# A minibinder against a plasmid stabilization protein

The target was a plasmid stabilization protein from the Bacteroidota/Chlorobiota group.

Target sequence: MKIQLTKTFIDRLNKLVDFIAEDKPTTARKFKVDILNRINKLNKMYYRNRKSIHFNDDNIRELIFKGFKIIYKVYLKEKKIVIFAILKYEENVS

Starting binder sequence: QNELDPYEEFMYELMEVFLDLLEKNGGNPRKAMRSLKRYLRRKGYDVKKAFRALRAFLEEDDFKIDSLIELLDEYLEENQ

A model of the two together, with the target as the first chain:
């Protein structure tokens, strides 16, 4: 599977990493490496993450990581995955 | 080489912006759509042209996001 990241996703990820790095540069680097490693696992595990609540589509999935959700679409026919969103993830206690 | 073209990048940008606005508006898609129109106007885009393009993209790429599709269809019908 080919993994494509949108420019908007890359820009938002980098801004988040830069924000963390202002006070915690080692933490920011680890956060970026860990996210990219989780994204690389999608090459084989693209259906193991939950279906997105925003879409009526089994091919749109959400990867939850450290207070964020990363939304991607699986294009099986084209053998590609497009990562297009990173949103703040609100964990509901109830 | 096989990067997304600028048209696709803009369509994905609009979808991420809509989803972000949906979260910020408590899941209310009409409020999110109103905010999306405002976003487009602030950026200097023709709202009708952008929404027509987004609607075509959602269909071509088989995106099933009913609330956005319904609101786009409503807007485009009213603004022929």
């Amino acid at each position: 599977m080919k993994i494509q990241l949108t420019k908007t996703f890359i820009d938002r990820l980098n801004k988040l990493v830069d924000f963390i790095a202002e006070d915690k540069p080692t933490t920011a680097r680890k956060f970026k490496v860990d996210i990219l490693n989780r994204i690389n696992k999608l090459n084989k595990m693209y259906y193991r993450n939950r279906k997105s609540i925003h879409f009526n589509d089994d091919n749109i999935r959400e990867l939850i990581f450290k207070g964020f959700k990363i939304i991607y679409k699986v294009y099986l026919k084209e053998k590609k995955i497009v990562i297009f969103a990173i949103l703040k993830y609100e964990e509901n206690v109830s | 080489q096989n990067e997304l073209d600028p048209y696709e990048e803009f369509m994905y940008e609009l979808m991420e912006v809509f989803l972000d606005l949906l979260e910020k508006n408590g899941g209310n898609p009409r409020k999110a759509m109103r905010s999306l129109k405002r976003y487009l106007r602030r950026k200097g885009y023709d709202v009708k042209k952008a929404f027509r393009a987004l609607r075509a993209f959602l269909e071509e790429d088989d995106f099933k996001i009913d609330s956005l599709i319904e609101l786009l269809d409503e807007y485009l019908e009213e603004n022929q």

All structures and outcomes here were computed predictions, and none was checked by experiment.

## The first helix and target R12

The first design combined Q1N, at the binder's N-terminus, with D20E in its first helix. Q1 had no lasting contact with the target, and D20 only grazed target R12 and L87. The pair was predicted to benefit binding and became the current lead. E20 formed a salt bridge with target R12, while N1 brushed target K2. The bridge seemed the likelier source of the gain, though the swaps were not separated.

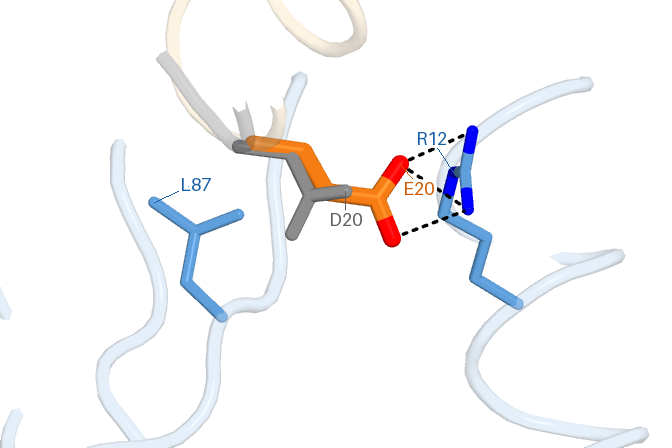
D20E beside target R12 and L87, with the old side chain in gray, the new one in orange and target residues in blue. Each close-up shows one of several predicted models, with close polar atoms joined by dashes; only those that persist from model to model count as bonds in the text.

E13D and E16K came next, on the same helix. E13 lay lightly against target T8, while E16 rested on target T8, R12 and A85 and made a salt bridge with the arginine. The predicted call was worse, and both swaps were dropped. D13 gained a hydrogen bond to target T8, but K16 lost contact with the arginine, and binder E20 lost its bridge too. A lysine beside that positive charge probably cost more than the new bond returned.

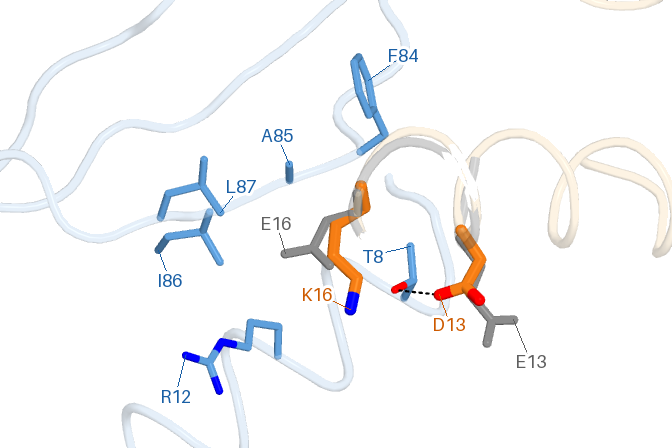
E16K and E13D near target T8, R12 and A85.

## The loop after helix 3 and the far end of helix 1

F63E changed a binder loop residue whose ring nestled among target F55, I60, K73 and F84. Carrying it, the binder was expected to attach far less firmly than the current lead. The variant could not be placed reliably on the target. The likely trouble was a carboxylate in a largely hydrophobic patch, where it would shed water and get little back.

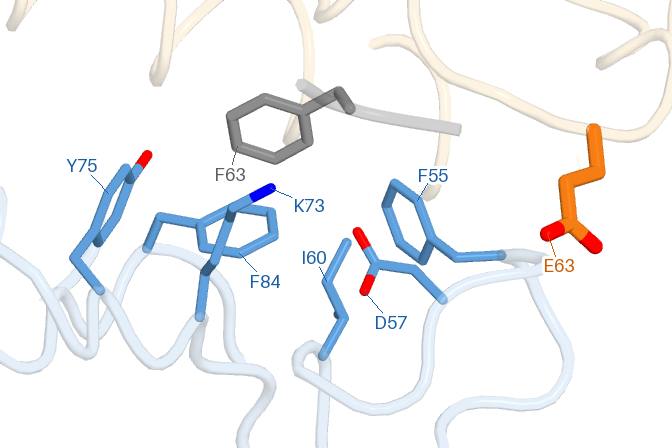
F63E laid onto the earlier design's pose, among target F55, I60, K73 and F84.

E23Q removed a charge late in helix 1, where E23 formed a salt bridge with target K69 and leaned on target L87. The predicted outcome was a gain of affinity, and this design became the current lead. Q23 hydrogen-bonded to the backbone of target K88. An amide can donate hydrogen bonds as well as accept them, which may have suited this spot better than an ion pair.

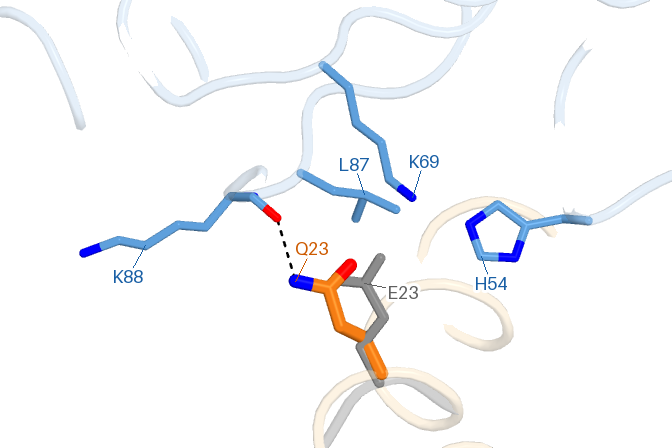
E23Q with target H54, K69, L87 and K88.

The next design brought together E3Q, D62A and K64I. Near the N-terminus, E3 skimmed target Q4. In the loop, the backbone of D62 bonded to target K73, and K64 lay against target N56, sharing a main-chain hydrogen bond with it. The prediction placed the trio below the current lead. Q3 and I64 kept the old contacts, but A62 lost its bond and only brushed target D57 and K73, suggesting a less securely seated loop.

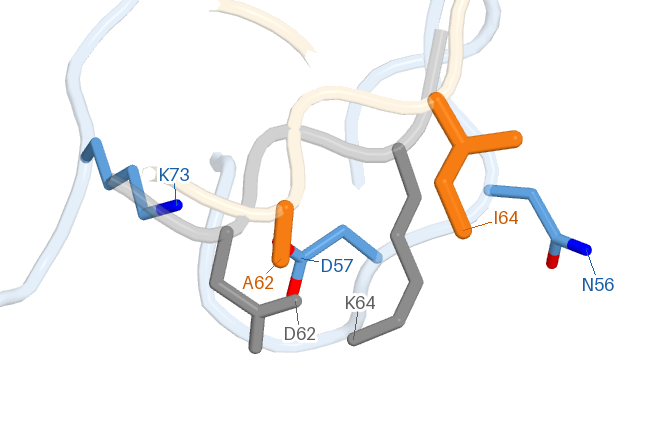
K64I and D62A beside target N56, D57 and K73.

## Helix 3

K48L altered a helix 3 residue that had no regular partner on the target. With it installed, the binder was predicted to be about equivalent, and the current lead stayed unchanged. L48 also remained clear of the target, which probably explained the indifference. A new contact between binder M15 and target F55 brought no evident advantage.

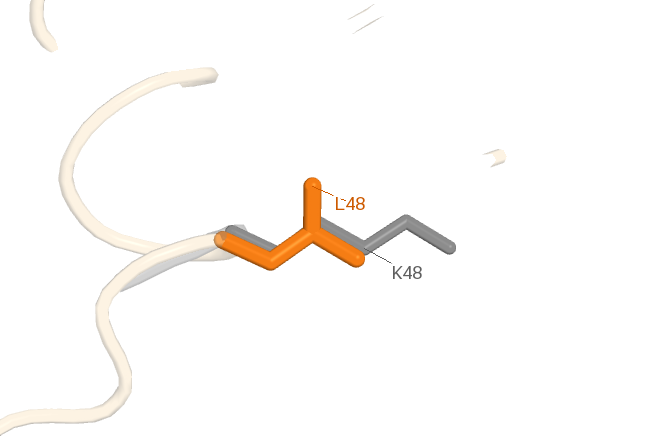
K48L, with no target residue near enough to draw.

## Along the first helix

E9D and E20D each shortened an acidic side chain. E9 lay across target T6 and K7 and hydrogen-bonded to the K7 backbone, while E20 paired with target R12 and touched L87. Together they were predicted to be detrimental to binding. D9 kept the hydrogen bond but lost target T6, the more plausible cause. D20 retained both contacts, so glutamate's extra length was evidently not essential for reaching the arginine.

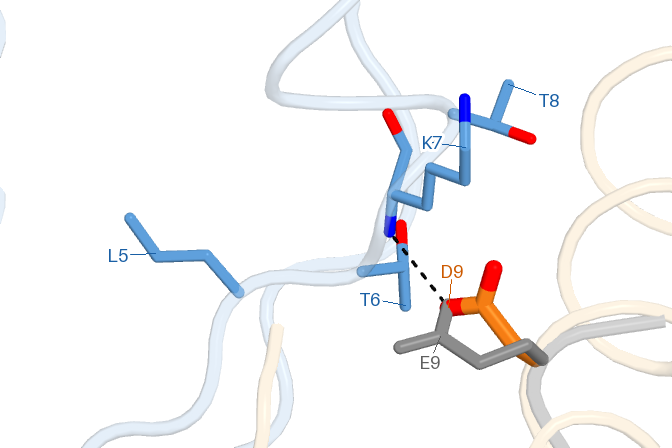
E9D against target L5, T6, K7 and T8.

## The loop against target F55 and K73

D62R and I65A changed two loop residues: D62, whose backbone bonded to target K73, and I65, which rested on target F55. The computed verdict was better, and both swaps entered the current lead. R62 and A65 preserved those contacts while their surroundings shifted. Binder M15 met target F55 as binder F63 left it, and binder K64 gained a backbone bond to target D57, although binder D61 lost its own to target K73. The loop may have settled more favorably, but neither swap could be credited alone.

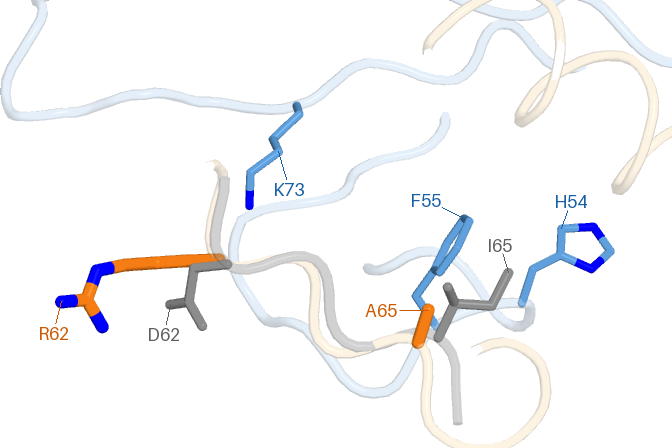
D62R and I65A with target H54, F55 and K73.

F63I and K64D followed. By now F63 touched target I60 and K73, and K64 held target N56 and D57 through its backbone. With these swaps, the binder was expected to hold on less firmly. I63 reached target F55, I60 and K73, and D64 added a hydrogen bond to target N56, yet the loop's backbone bonds to target D57 and K73 disappeared. A branched side chain may have been an imperfect substitute for the ring, or the new acid may have sat poorly near target D57.

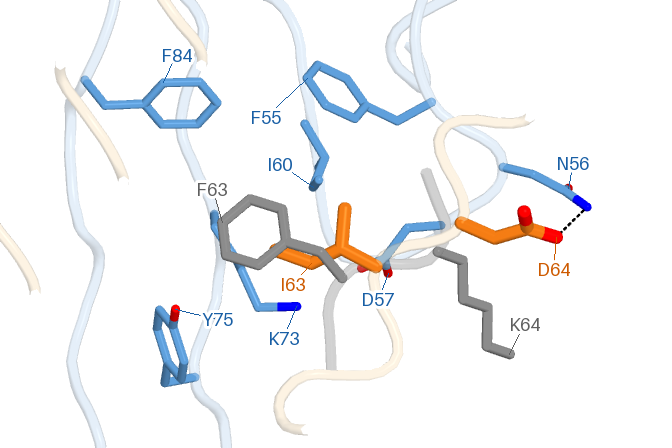
F63I and K64D among target F55, N56, D57, I60 and K73.

F63D, on its own, replaced the ring lying against target I60 and K73 with a short acid. The predicted result was a large loss of affinity. D63 made no stable contact, and its binder neighbors D61 and R62 lost their bonds to target Y75 and K73, respectively. Taken with F63E, this suggested that the phenylalanine anchored that whole stretch of the binder.

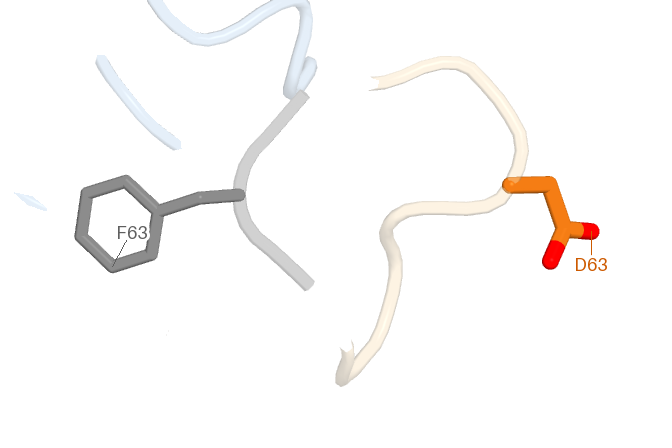
F63D, with the old binder laid onto the new pose and no target residue close enough to draw.

Another design combined E13P, F63N and D66G. F63 sat against target I60 and K73, whereas E13 in helix 1 and D66 in helix 4 only grazed target T8 and N56, respectively. The calculation put it far below the current lead. No trustworthy bound arrangement emerged. Losing the ring was a likely cause, but proline and glycine can both destabilize helices and may have contributed.

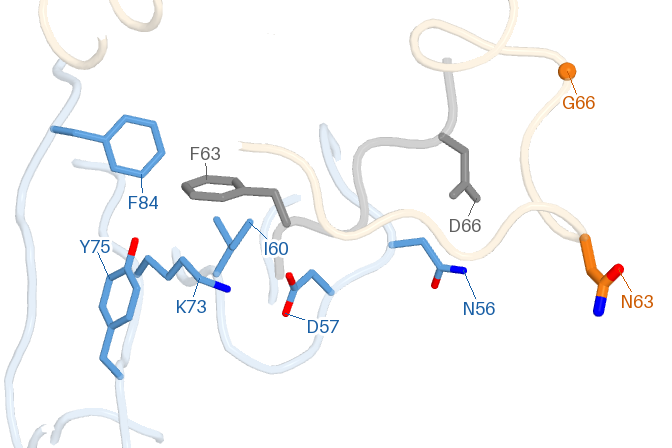
F63N and D66G laid onto the earlier design's pose, near target N56, I60, K73 and F84.

## The contacts around target T6, K7 and N56

E9N was paired with D66P. E9 spanned target T6 and K7 and bonded to the K7 backbone, while D66 made only glancing contact with target N56. With both installed, the design was modelled as an inferior binder. P66 settled against target N56, and N9 kept the hydrogen bond but lost the packing around it. As with aspartate at position 9, the shorter side chain seemed unable to cover the surface that glutamate did.

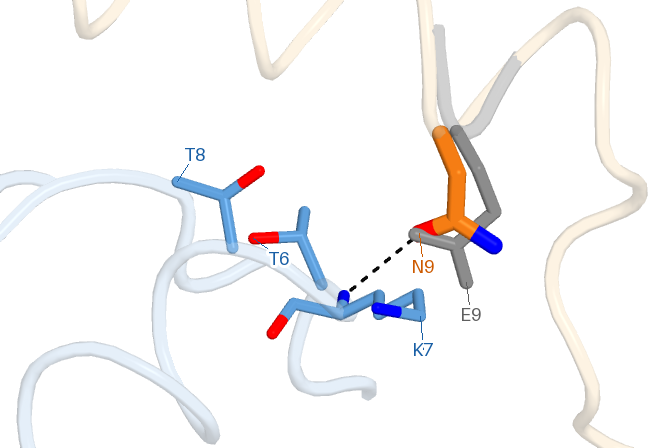
E9N beside target T6, K7 and T8.

E9N then appeared with K64D, altering both the glutamate on target T6 and K7 and the lysine alongside target N56 and D57. This combination was predicted to be strongly detrimental to binding. N9 again kept only its hydrogen bond. D64 still touched both of its target neighbors but lost the backbone bond to D57. Weakening two separate attachment points may have compounded the damage.

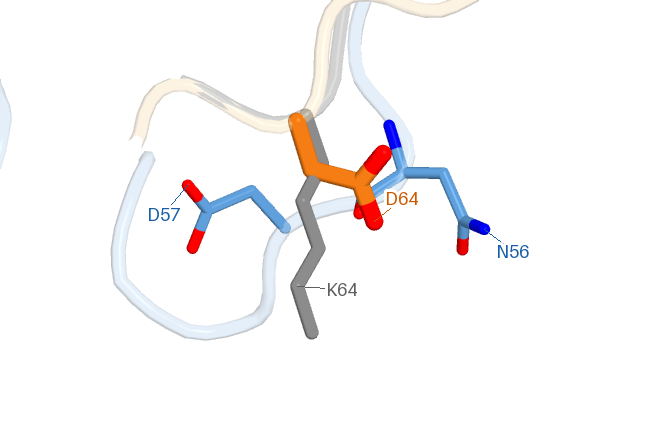
K64D next to target N56 and D57.

E3R, Y12Q and V17E came together. E3 touched target K2, and V17 skimmed target R12. Between them, binder Y12 lay on target T6, V82 and F84 and hydrogen-bonded to target Y75. So altered, the binder was expected to attach far less firmly. It had no dependable placement from which to read contacts. Loss of the tyrosine's broad hydrophobic footing was the natural suspect, although no design isolated it.

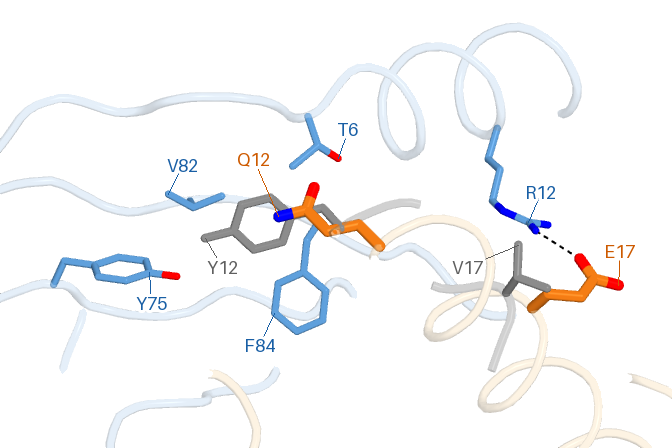
Y12Q and V17E with target T6, R12, Y75, V82 and F84.

## Helix 3 and the adjoining loop

R52K accompanied K64D in the next design. R52, in helix 3, had no persistent target contact, while the K64 backbone bonded to target N56 and D57. The predicted call was far worse. K52 stayed off the target, and D64 again lost the bond to target D57. All three designs with K64D lost that bond and fell behind, consistent with repulsion between the two aspartates. The contacts did not explain why this drop exceeded the one with F63I.

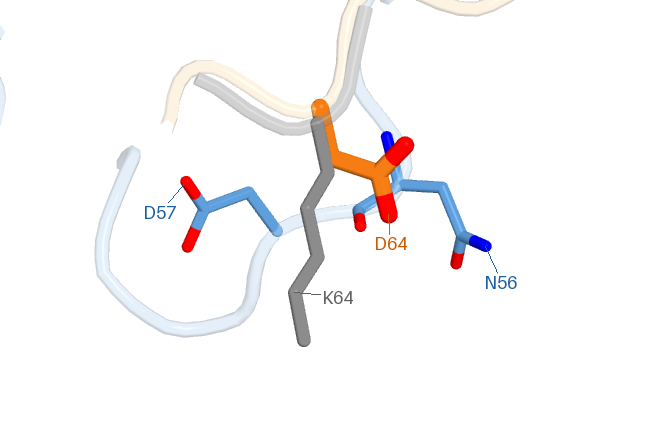
K64D alongside target N56 and D57.

E13Y, D61E and D66P were then combined. D61, at the end of helix 3, touched and hydrogen-bonded to target Y75, while E13 and D66 merely brushed target T8 and N56, respectively. The prediction placed this design above the current lead, and all three swaps were kept. E61 preserved the hold on target Y75, P66 rested against target N56, and Y13 grazed target T8 and R12. Binder N2 also picked up contact with target K2 and a backbone bond to target Q4. These modest changes did not single out a cause, and D66P had also appeared in a losing design.

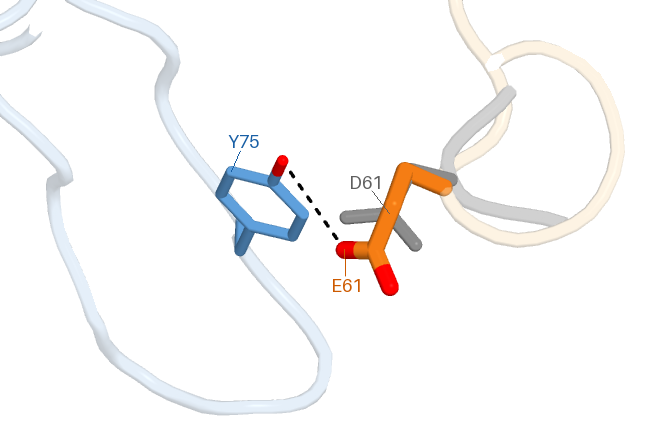
D61E beside target Y75.

## The whole interface

That last design was the best overall, predicted to be far better than the start and with a confidently modelled interface. It carried Q1N, E13Y, D20E, E23Q, D61E, D62R, I65A and D66P.

Final binder sequence: NNELDPYEEFMYYLMEVFLELLQKNGGNPRKAMRSLKRYLRRKGYDVKKAFRALRAFLEEERFKAPSLIELLDEYLEENQ

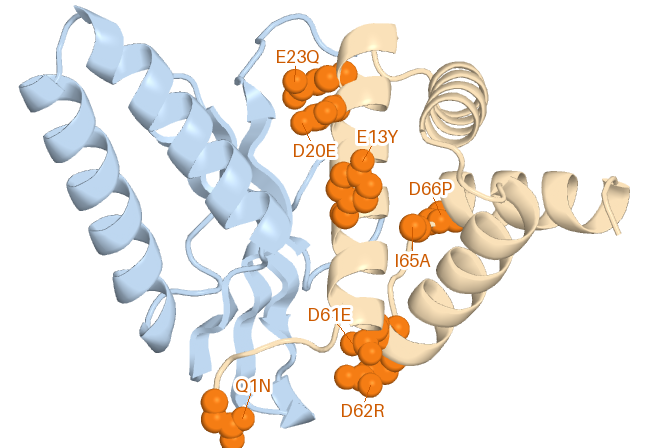
The final complex, with the target in pale blue, the binder in pale orange and side chains that differ from the start as orange spheres.

## What this target wanted

The predictions favored two aromatic anchors on the binder. The firmer case was F63, against target I60 and K73, where either acid alone was very damaging and isoleucine, tried only with K64D, also fell short. The other was Y12, on target T6, V82 and F84, supported by its contacts and one combined design. Binder M15 and L19 added hydrophobic contact around target F55 but were never varied.

Along helix 1, the favored pattern was glutamate at position 9 for target T6 and K7, acids at 16 and 20 for target R12, and neutral glutamine at 23 near target K69 and K88. Around the loop, it was an acid at 61 for target Y75 and backbone bonds from positions 62 and 64 to target K73, N56 and D57. Arginine suited position 62, ending in a salt bridge with target E78, and alanine sufficed at 65.

The predictions argued against replacing either aromatic anchor with a polar residue, shortening E9, putting a positive charge at position 16, or placing aspartate at 64.